# Substitutions in an antibody Fv modelled against a Phyllobacterium DUF982 protein

The surface covered by the antibody Fv centred on a strand of the target, a DUF982 domain-containing protein from Phyllobacterium, in which a tyrosine lay between two arginines. It extended to the arginine-rich N-terminal segment and to aspartates in a neighbouring helical region. All structures and binding effects described here were computed, and would need to be confirmed by experiment.

Target sequence: MRRLRFESVTVETRHVGRYRVIASVDAAADFLAHDWPTEKGPIHLRARIACLDALENALSADEAREAFIEAAKESGILIRDDR

Starting Fv: VH: EVQLVESGAEVKKPGSSVKVSCKASGGTFSNYIDTWVRQAPGQGLEWVGGFLNIIGIPNYAQKFQGRVTITADESTSTAYMELTSLTSEDTAVYYCARVIHTAEELKYPWGQGTLVTVSS VL: DIQLTQSPSSLSASVGDRVTITCQASQDISFSLNWYQQKPGKAPNLLIYDADILKTGVPSRFRGSGSGTDFTFTISSLQPEDIATYYCQQGYDSIFTFGQGTRLEIK

Predicted complex (target, then binder):
């Protein structure tokens, strides 16, 4: 499976003081689906859809990255986007 | 390419401390983790801890919690690992490494290693 | 901390043989597993990251596979220069861990 790499995004995890570095659409999709540390809002769903669309070549990796960042902001887990 | 150069070998007495430096050159990245890995003679690799540059959040292996401090000085591009209350079991080569996630690939340069010998 | 168990701890094989090393994680780490080669007296060298992606410049005889808890590293046709110790390492969270290593020798 193609990873669709992008400039990394760092997020908080369920464990206080630990972080995860997300550098691909596959990693973002997995984190959204299985490891999201807080309540899932409407932007979380949009990010999941964006990641699936990117894996189907219907959206760019960078567009999925932006959607992931917005979900991380909604949930207050974004540590840094790496522009 | 990023290159990491570590400080020279050290001989220490039990109960003392050691501080190893790791200077980076040859590249600029906005987000990376300065990490430290040790290897006792004839043994495997053991992760000591890491330091995320953008936030200054250190994480340590449980075994070293309370005895290790990992820091960085961005003005000199130098990372540091300090280990206290040394025993002979701390005799090892200490490697620094830098984990860099780029859009193209994972970059993971390593230093040459610093031998720390703890003996009476 | 996430534990990684490699198998076997050592093995001998002939030039041209297919070599297989496994790594098992104590919890699901998705595809966040790297493979390293370390030759005597040298720092480790990254071969494969994210379970199955070859780092630029690594020969195609090296291959990784797996996800979740079970991962496999394969050398399709062993060469004399592949004598080394091989380690798996997880980067799933900010607490990294290494497997205990697999020492590979040529018969």
């Amino acid at each position: 499976m193609r990873r669709l790499r992008f400039e990394s995004v760092t997020v908080e995890t369920r464990h206080v003081g630990r972080y995860r570095v997300i550098a691909s659409v596959d990693a973002a999709a997995d984190f959204l689906a299985h490891d999201w540390p807080t309540e899932k809002g409407p932007i979380h769903l949009r990010a999941r859809i964006a990641c699936l669309d990117a894996l189907e070549n219907a959206l760019s990796a960078d567009e999925a990255r932006e959607a992931f960042i917005e979900a991380a902001k909604e949930s207050g887990i974004l540590i840094r986007d790496d522009r | 390419e990023v290159q990491l150069v570590e400080s020279g070998a050290e001989v220490k007495k039990p109960g003392s401390s050691v501080k190893v430096s790791c200077k980076a050159s040859g590249g600029t990245f906005s987000n990376y983790i300065d990490t430290w890995v040790r290897q006792a003679p004839g043994q495997g690799l053991e992760w000591v801890g890491g330091f995320l540059n953008i936030i200054g959040i250190p994480n340590y292996a449980q075994k070293f919690q309370g005895r290790v401090t990992i820091t960085a000085d961005e003005s000199t591009s130098t990372a540091y690992m300090e280990l206290t209350s040394l025993t002979s079991e701390d005799t090892a080569v200490y490697y620094c490494a830098r984990v860099i996630h780029t859009a193209e690939e994972l970059k993971y340069p390593w230093g040459q290693g610093t031998l720390v010998t703890v003996s009476s | 901390d996430i534990q990684l168990t490699q198998s076997p701890s050592s093995l001998s094989a002939s030039v041209g043989d297919r070599v297989t090393i496994t790594c098992q994680a104590s919890q699901d780490i998705s595809f966040s597993l790297n493979w390293y080669q370390q030759k005597p007296g040298k720092a480790p060298n990254l071969l494969i990251y994210d379970a199955d992606i070859l780092k630029t410049g690594v020969p195609s005889r090296f291959r990784g596979s797996g996800s979740g808890t079970d991962f496999t590293f394969t050398i399709s046709s062993l060469q004399p220069e592949d004598i080394a110790t091989y380690y798996c390492q997880q980067g799933y969270d900010s607490i990294f861990t290494f497997g205990q290593g697999t020492r590979l020798e040529i018969k």

Residues were numbered sequentially along each chain, not by an antibody scheme. Binder residues are marked VH or VL, and unmarked residues belong to the target.

## VL Y92Q

In CDR-L3, VL Y92 lay against target R20 and hydrogen-bonded to R20 and D35, while its backbone also bonded to R20. With glutamine there, the Fv was predicted to bind far worse, and the starting design was retained. The variant could not be placed reliably on the target. Glutamine probably lacked the reach and flat surface needed to cover the arginine while bonding to the aspartate.

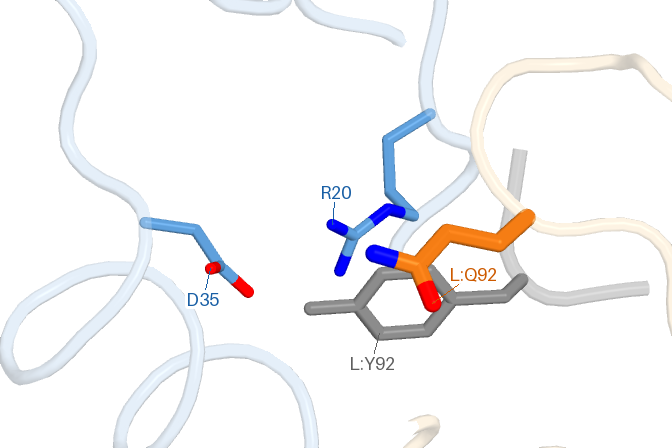
VL Y92Q laid onto the earlier design's pose beside R20 and D35, with the old side chain gray, the new one orange and target residues blue. Throughout, dashed lines are the polar contacts of just the one model drawn; some don't hold up in repeat predictions, and the text doesn't count them.

## VH N59F / VL F31W / VL S94T

VH N59 in CDR-H2 hydrogen-bonded to the backbone of G17, and VL F31 in CDR-L1 rested on R3, D26 and A27. VL S94 in CDR-L3 touched Y19 and bonded to its backbone. Together, the substitutions were expected to enhance affinity, and this variant became the best design so far.

VH F59 traded the hydrogen bond for packing against Y19, VL W31 additionally reached D30, and VL T94 preserved the serine's interactions. VH I54 also gained contact with T10. Greater burial of aromatic surface may have helped, although this variant did not separate the contributions.

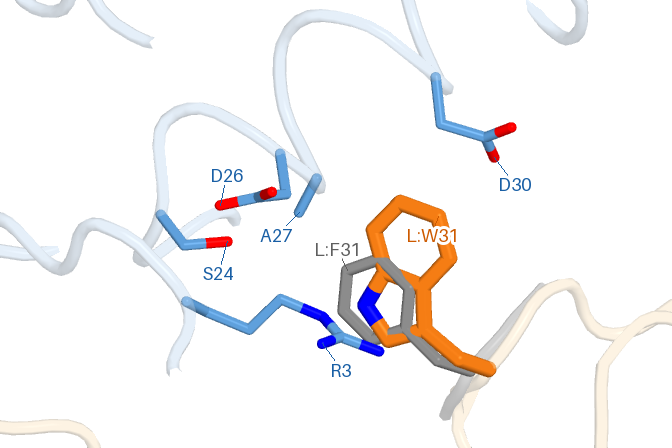
VL F31W with target R3, S24, D26, A27 and D30.

## VL D93E

VL D93 in CDR-L3 formed a salt bridge with R18 and lay against R18 and R20. Lengthening it to glutamate left predicted binding about the same, so aspartate stayed. VL E93 kept the salt bridge and added hydrogen bonds to T13 and H15, but the VL T94 side chain lost its bond to the Y19 backbone. The shared negative charge may have mattered more than the extra reach.

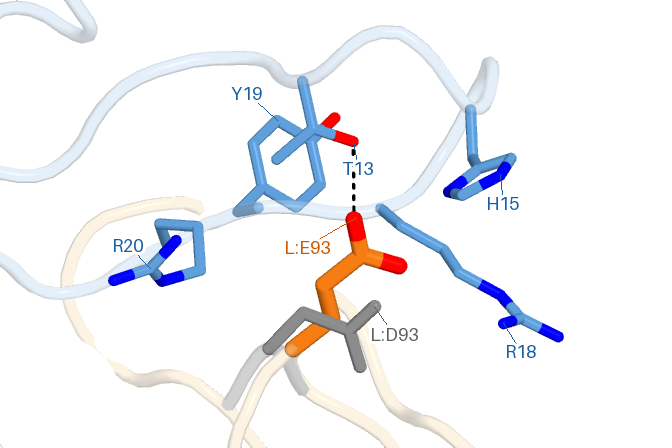
VL D93E with target T13, H15, R18, Y19 and R20.

## VH S30T / VH L106V

VH S30 in CDR-H1 only grazed E7, as VH L106 in CDR-H3 did R5. By the model, the variant was less likely to bind, and it was set aside. The new residues remained just as peripheral, while the VL T94 side chain lost its bond to the Y19 backbone. Both introduced branching near the main chain, which might have altered the loops, but the local contacts offered no explanation.

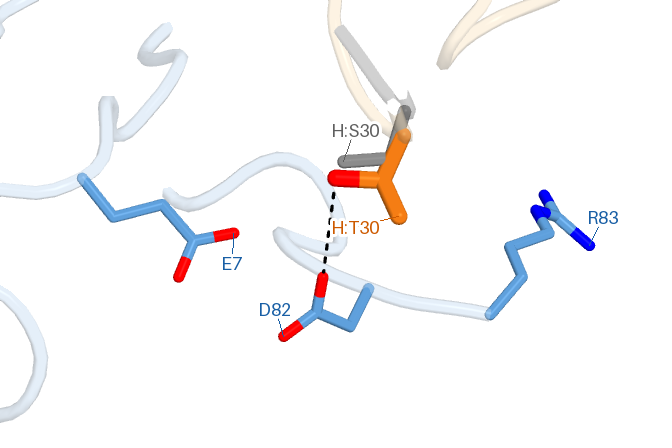
VH S30T with target E7, D82 and R83.

## VH I33G / VH A103E

VH I33 in CDR-H1 made only faint contact with V21, whereas VH A103 in CDR-H3 sat against F6. The pair of substitutions was expected to reduce affinity greatly and was not kept. No dependable binding arrangement emerged. Glutamate may have been too large and polar beside the phenyl ring, or glycine may have removed support within the binding site.

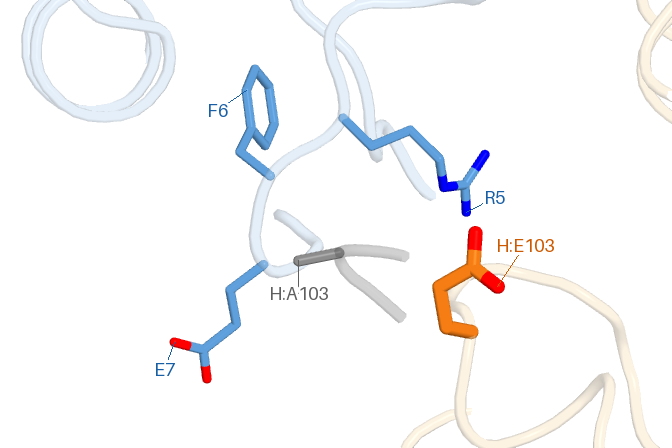
VH A103E laid onto the earlier design's pose, with target R5, F6 and E7.

## VH E105K / VL D52L

VH E105 in CDR-H3 lay at the edge of R5, and VL D52 in CDR-L2 formed a salt bridge with R3. Replacing both gave a variant predicted to bind worse, and the acids were retained. VH K105 bonded to R5 through its backbone and VL L52 touched M1, but the salt bridge disappeared, as did the contact of VL W31 with A27. Making the Fv more positive probably suited the basic N-terminus poorly.

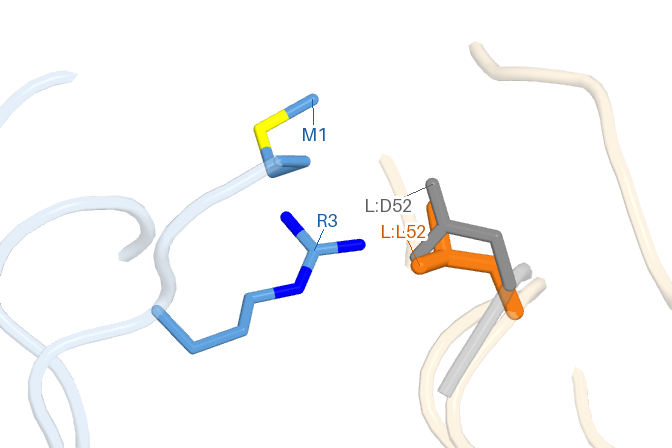
VL D52L with target M1 and R3.

## VH I33L

VH I33, which brushed V21, was next exchanged for its isomer leucine. This substitution was expected to reduce affinity and was dropped. VH L33 had no persistent contact with the target. So marginal a loss hardly explained the result, suggesting that the shape of isoleucine helped to support neighbouring binder residues.

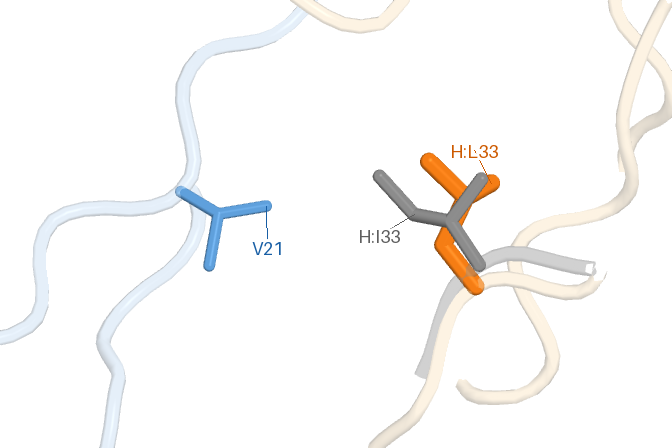
VH I33L with target V21.

## VL S32M

VL S32 in CDR-L1 was just within reach of R20. Methionine made the Fv less likely to bind, by the model, and serine remained. VL M32 did pack against R20, but that arginine was already engaged by VL Y92 and VL D93. A long, flexible, nonpolar side chain may have cost more to accommodate there than its packing returned.

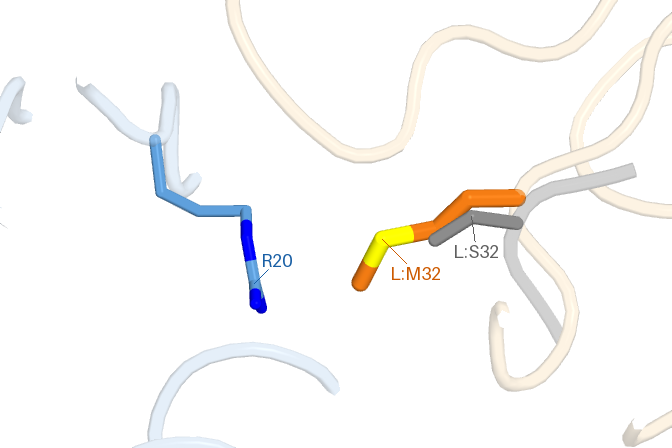
VL S32M with target R20.

## VL W31F / VL I53D

VL W31, which covered R3, D26, A27 and D30, reverted to phenylalanine, while VL I53, which leaned on R3 from CDR-L2, became aspartate. The variant was predicted to bind better and became the best design so far.

VL F31 kept the tryptophan's contacts except D30, and VL D53 only skimmed M1, R2 and R3. Added negative charge near these arginines plausibly outweighed the lost packing, even without a salt bridge. The smaller ring could also have contributed, since neither change was tested alone.

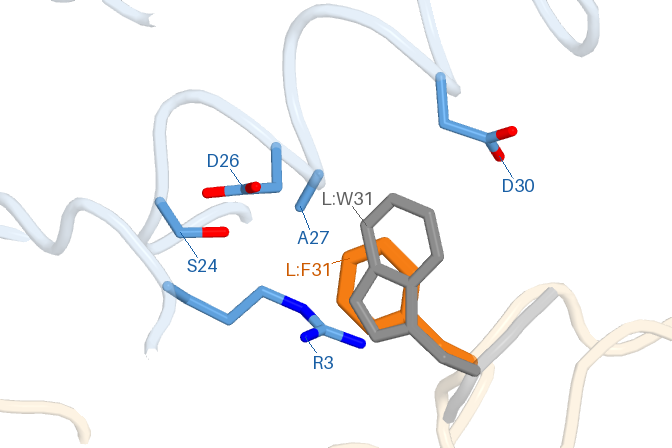
VL W31F with target R3, S24, D26, A27 and D30.

## VL D93G / VL T94S

VL D93 paired with the charge of R18 and touched R20, while VL T94 rested on Y19 and bonded to it backbone to backbone. A large reduction in affinity was expected from these substitutions, and neither was carried forward.

VL G93 lacked the salt bridge, and VL S94 kept only the backbone bond. The Fv shifted on the target, losing the backbone hydrogen bonds from VH T102 to R5 and from VL Y92 to R20. Because serine had been accommodated in the starting design, glycine was the likelier cause, through lost charge and a looser CDR-L3.

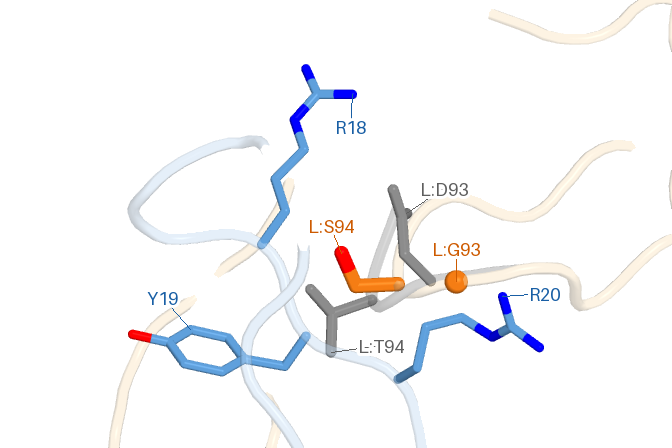
VL D93G / VL T94S with target R18, Y19 and R20.

## VH L52H / VH L106Y / VL S30R

VH L52 in CDR-H2 packed against Y19, VH L106 scarcely reached R5, and VL S30 in CDR-L1 hydrogen-bonded to D30. The combination was predicted to bind worse, leaving the best design so far unchanged.

New contacts nevertheless appeared. VL R30 formed a salt bridge with D30 and a hydrogen bond with H34, and VH Y106 lay against R5 and A23, bonding to the latter's backbone. VH S30 and VH N31 bonded to E7, and VH I54 moved from T10 to D81. However, VH H52 left Y19, VH H101 left V21, and VH T102 lost its backbone bond to R5. These central losses probably outweighed the gains around them.

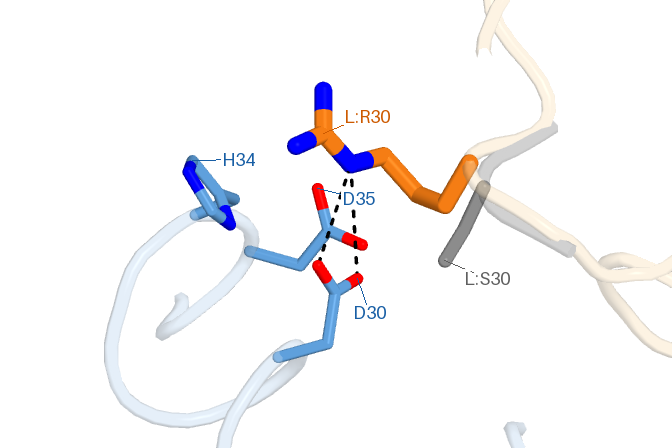
VL S30R with target D30, H34 and D35.

## VH G56R

VH G56 in CDR-H2 had no lasting contact with the target. With arginine in its place, the Fv was more likely to bind, by the model, and this became the best design so far. VH R56 made no stable contact either, but salt bridges appeared from the framework, between VH E74 and R83 and between VL D1 and R18. The benefit was presumably indirect, perhaps through a change in loop conformation.

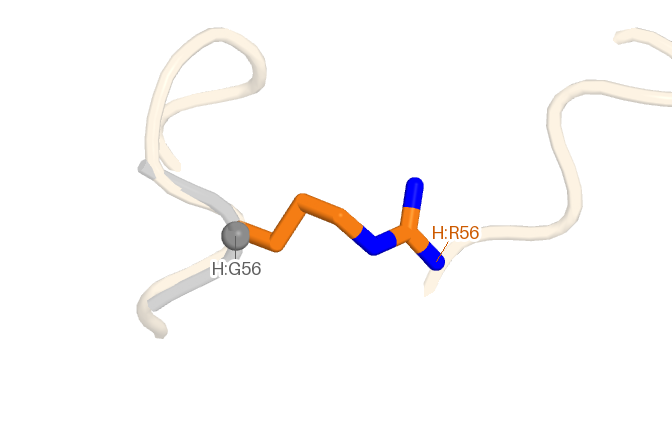
VH G56R, with no target residue close enough to be drawn.

## VH F59N / VL Y92F / VL D93E

VH F59 lay against Y19, the VL Y92 hydroxyl bonded to R20 and D35, and VL D93 formed its salt bridge with R18. The variant was predicted to bind far worse and was discarded.

VH N59 only grazed G17. VL F92 retained its packing and backbone bond with R20 but lacked the hydroxyl's bonds, while VL E93 kept the salt bridge and reached T13, H15 and R20. Loss of the hydroxyl and of packing against Y19 seemed the likeliest causes.

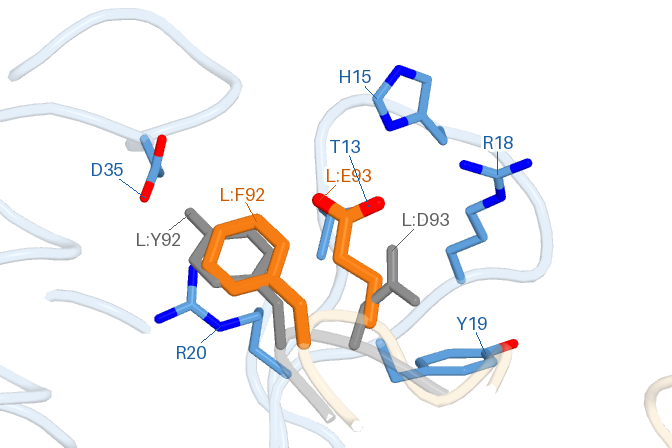
VL Y92F / VL D93E with target T13, H15, R18, Y19, R20 and D35.

## VH E104G / VL D50T

VH E104 in CDR-H3 lightly touched R5. VL D50 in CDR-L2 formed a salt bridge with that arginine and bonded through its backbone to R3. By the model, the variant was far less likely to bind, so both acids stayed. Its position on the target was too uncertain to assign contacts. Removing negative charge around R5 was a plausible cause, although glycine might also have loosened CDR-H3.

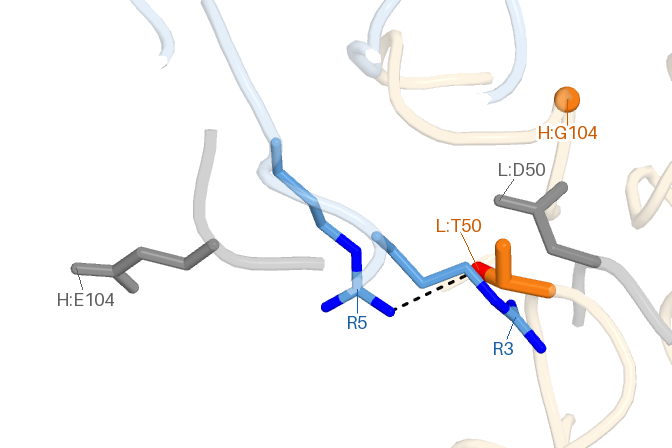
VH E104G / VL D50T with target R3 and R5.

## VH F59N

VH F59, packed against Y19, reverted to asparagine with no other substitution. This was expected to reduce affinity, and phenylalanine was kept. VH N59 regained its bond to the G17 backbone and VH I55 touched I79, while VL D93 lost its packing against R18. The isolated change suggested that an aromatic contact with Y19 was worth more here than the hydrogen bond.

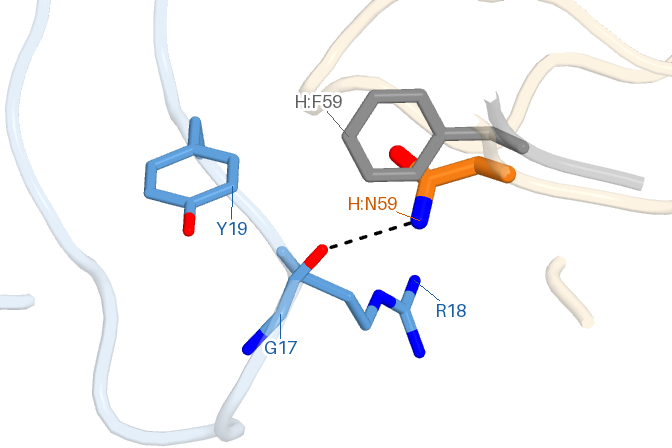
VH F59N with target G17, R18 and Y19.

## VL D93E in the VH R56 background

VL D93, lying against R18 and paired with its charge, was again lengthened on its own. The variant was about as likely to bind, by the model, and was not adopted. VL E93 kept the salt bridge, touched R20 and bonded to T13 and H15, gains possibly offset by loss of the VL D1 salt bridge with R18.

With this change neutral and VH F59N only moderately harmful, VL Y92F probably contributed to the large predicted loss when the three were combined.

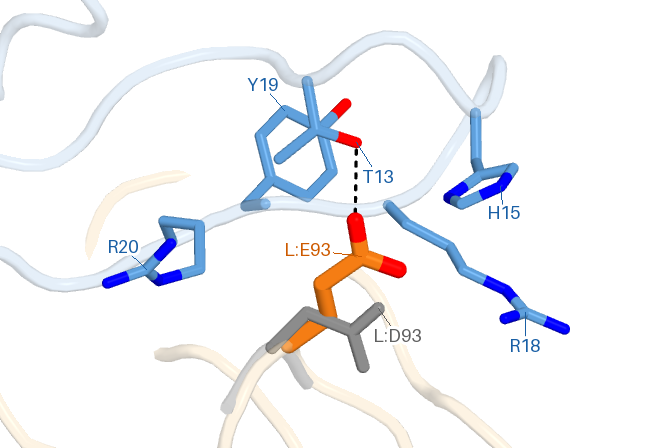
VL D93E beside target T13, H15, R18, Y19 and R20.

## VH N31K / VH K107I / VL D93E

VH N31 in CDR-H1 hydrogen-bonded to S8 and T10, VH K107 in CDR-H3 had no consistent target contact, and VL D93 paired with R18. The substitutions were expected to leave affinity essentially unchanged and were not carried forward.

VH K31 formed a salt bridge with E7 and bonded to the S8 backbone, but lost T10 and approached the like charge of R65. VH I107 remained unengaged. VL E93 again reached T13 and H15, and the VL D1 salt bridge was again lost. Gains and losses may have cancelled.

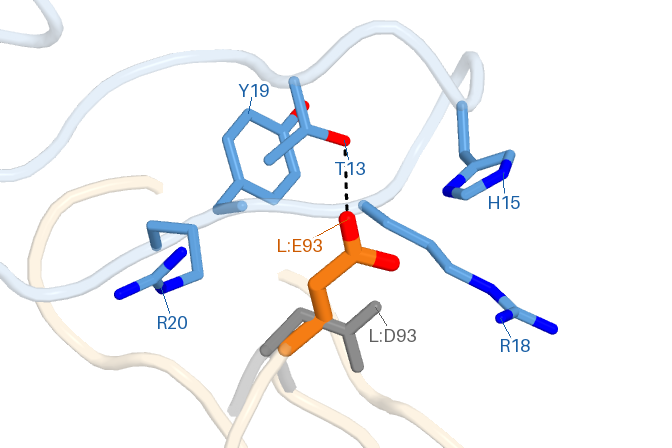
VL D93E among target T13, H15, R18, Y19 and R20.

## VH G56R / VH N59F / VL I53D / VL S94T

The best design overall carried these four substitutions and arose when VH G56R was added. It was predicted to bind far better than the starting Fv, with a confidently modelled interface.

Final Fv: VH: EVQLVESGAEVKKPGSSVKVSCKASGGTFSNYIDTWVRQAPGQGLEWVGGFLNIIRIPFYAQKFQGRVTITADESTSTAYMELTSLTSEDTAVYYCARVIHTAEELKYPWGQGTLVTVSS VL: DIQLTQSPSSLSASVGDRVTITCQASQDISFSLNWYQQKPGKAPNLLIYDADDLKTGVPSRFRGSGSGTDFTFTISSLQPEDIATYYCQQGYDTIFTFGQGTRLEIK

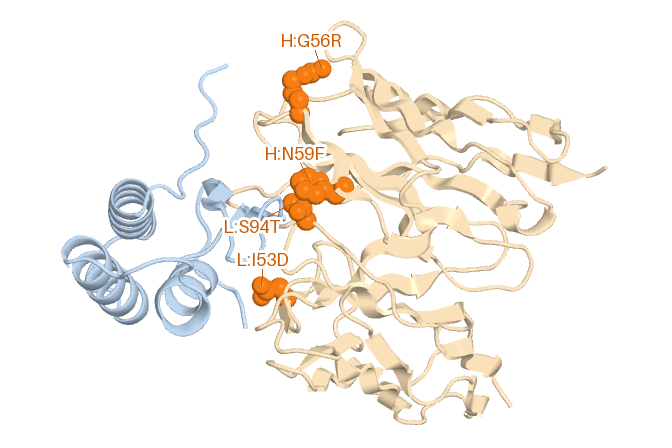
The final complex, with the target pale blue, the binder pale orange and side chains that differ from the start as orange spheres.

## What the predictions favored

The modelled interface rested on target R18, Y19 and R20. The predictions favored tyrosine at VL 92, with its ring against R20 and its hydroxyl reaching D35, and either acidic residue at VL 93 to pair with R18. VL T94 bonded to the backbone of Y19, whose side chain suited nonpolar neighbours such as VH L52, VH I55 and, most clearly, VH F59.

The basic N-terminus favored an acidic CDR-L2, with VL D50 at R5, VL D52 at R3 and possibly VL D53 nearby. An aromatic residue at VL 31 spanned R3, D26 and A27, the small VH A103 fitted against F6, and the VH T102 backbone held R5. Isoleucine at VH 33 and arginine at VH 56 were preferred despite little or no direct contact.

The predictions argued against removing acids that faced the target's arginines, replacing VL Y92, or putting methionine at VL 32. Every variant that introduced glycine also fared far worse in the model, though always alongside another substitution. Extra contacts alone were a poor guide to predicted affinity, especially when established ones at Y19 and R5 were lost.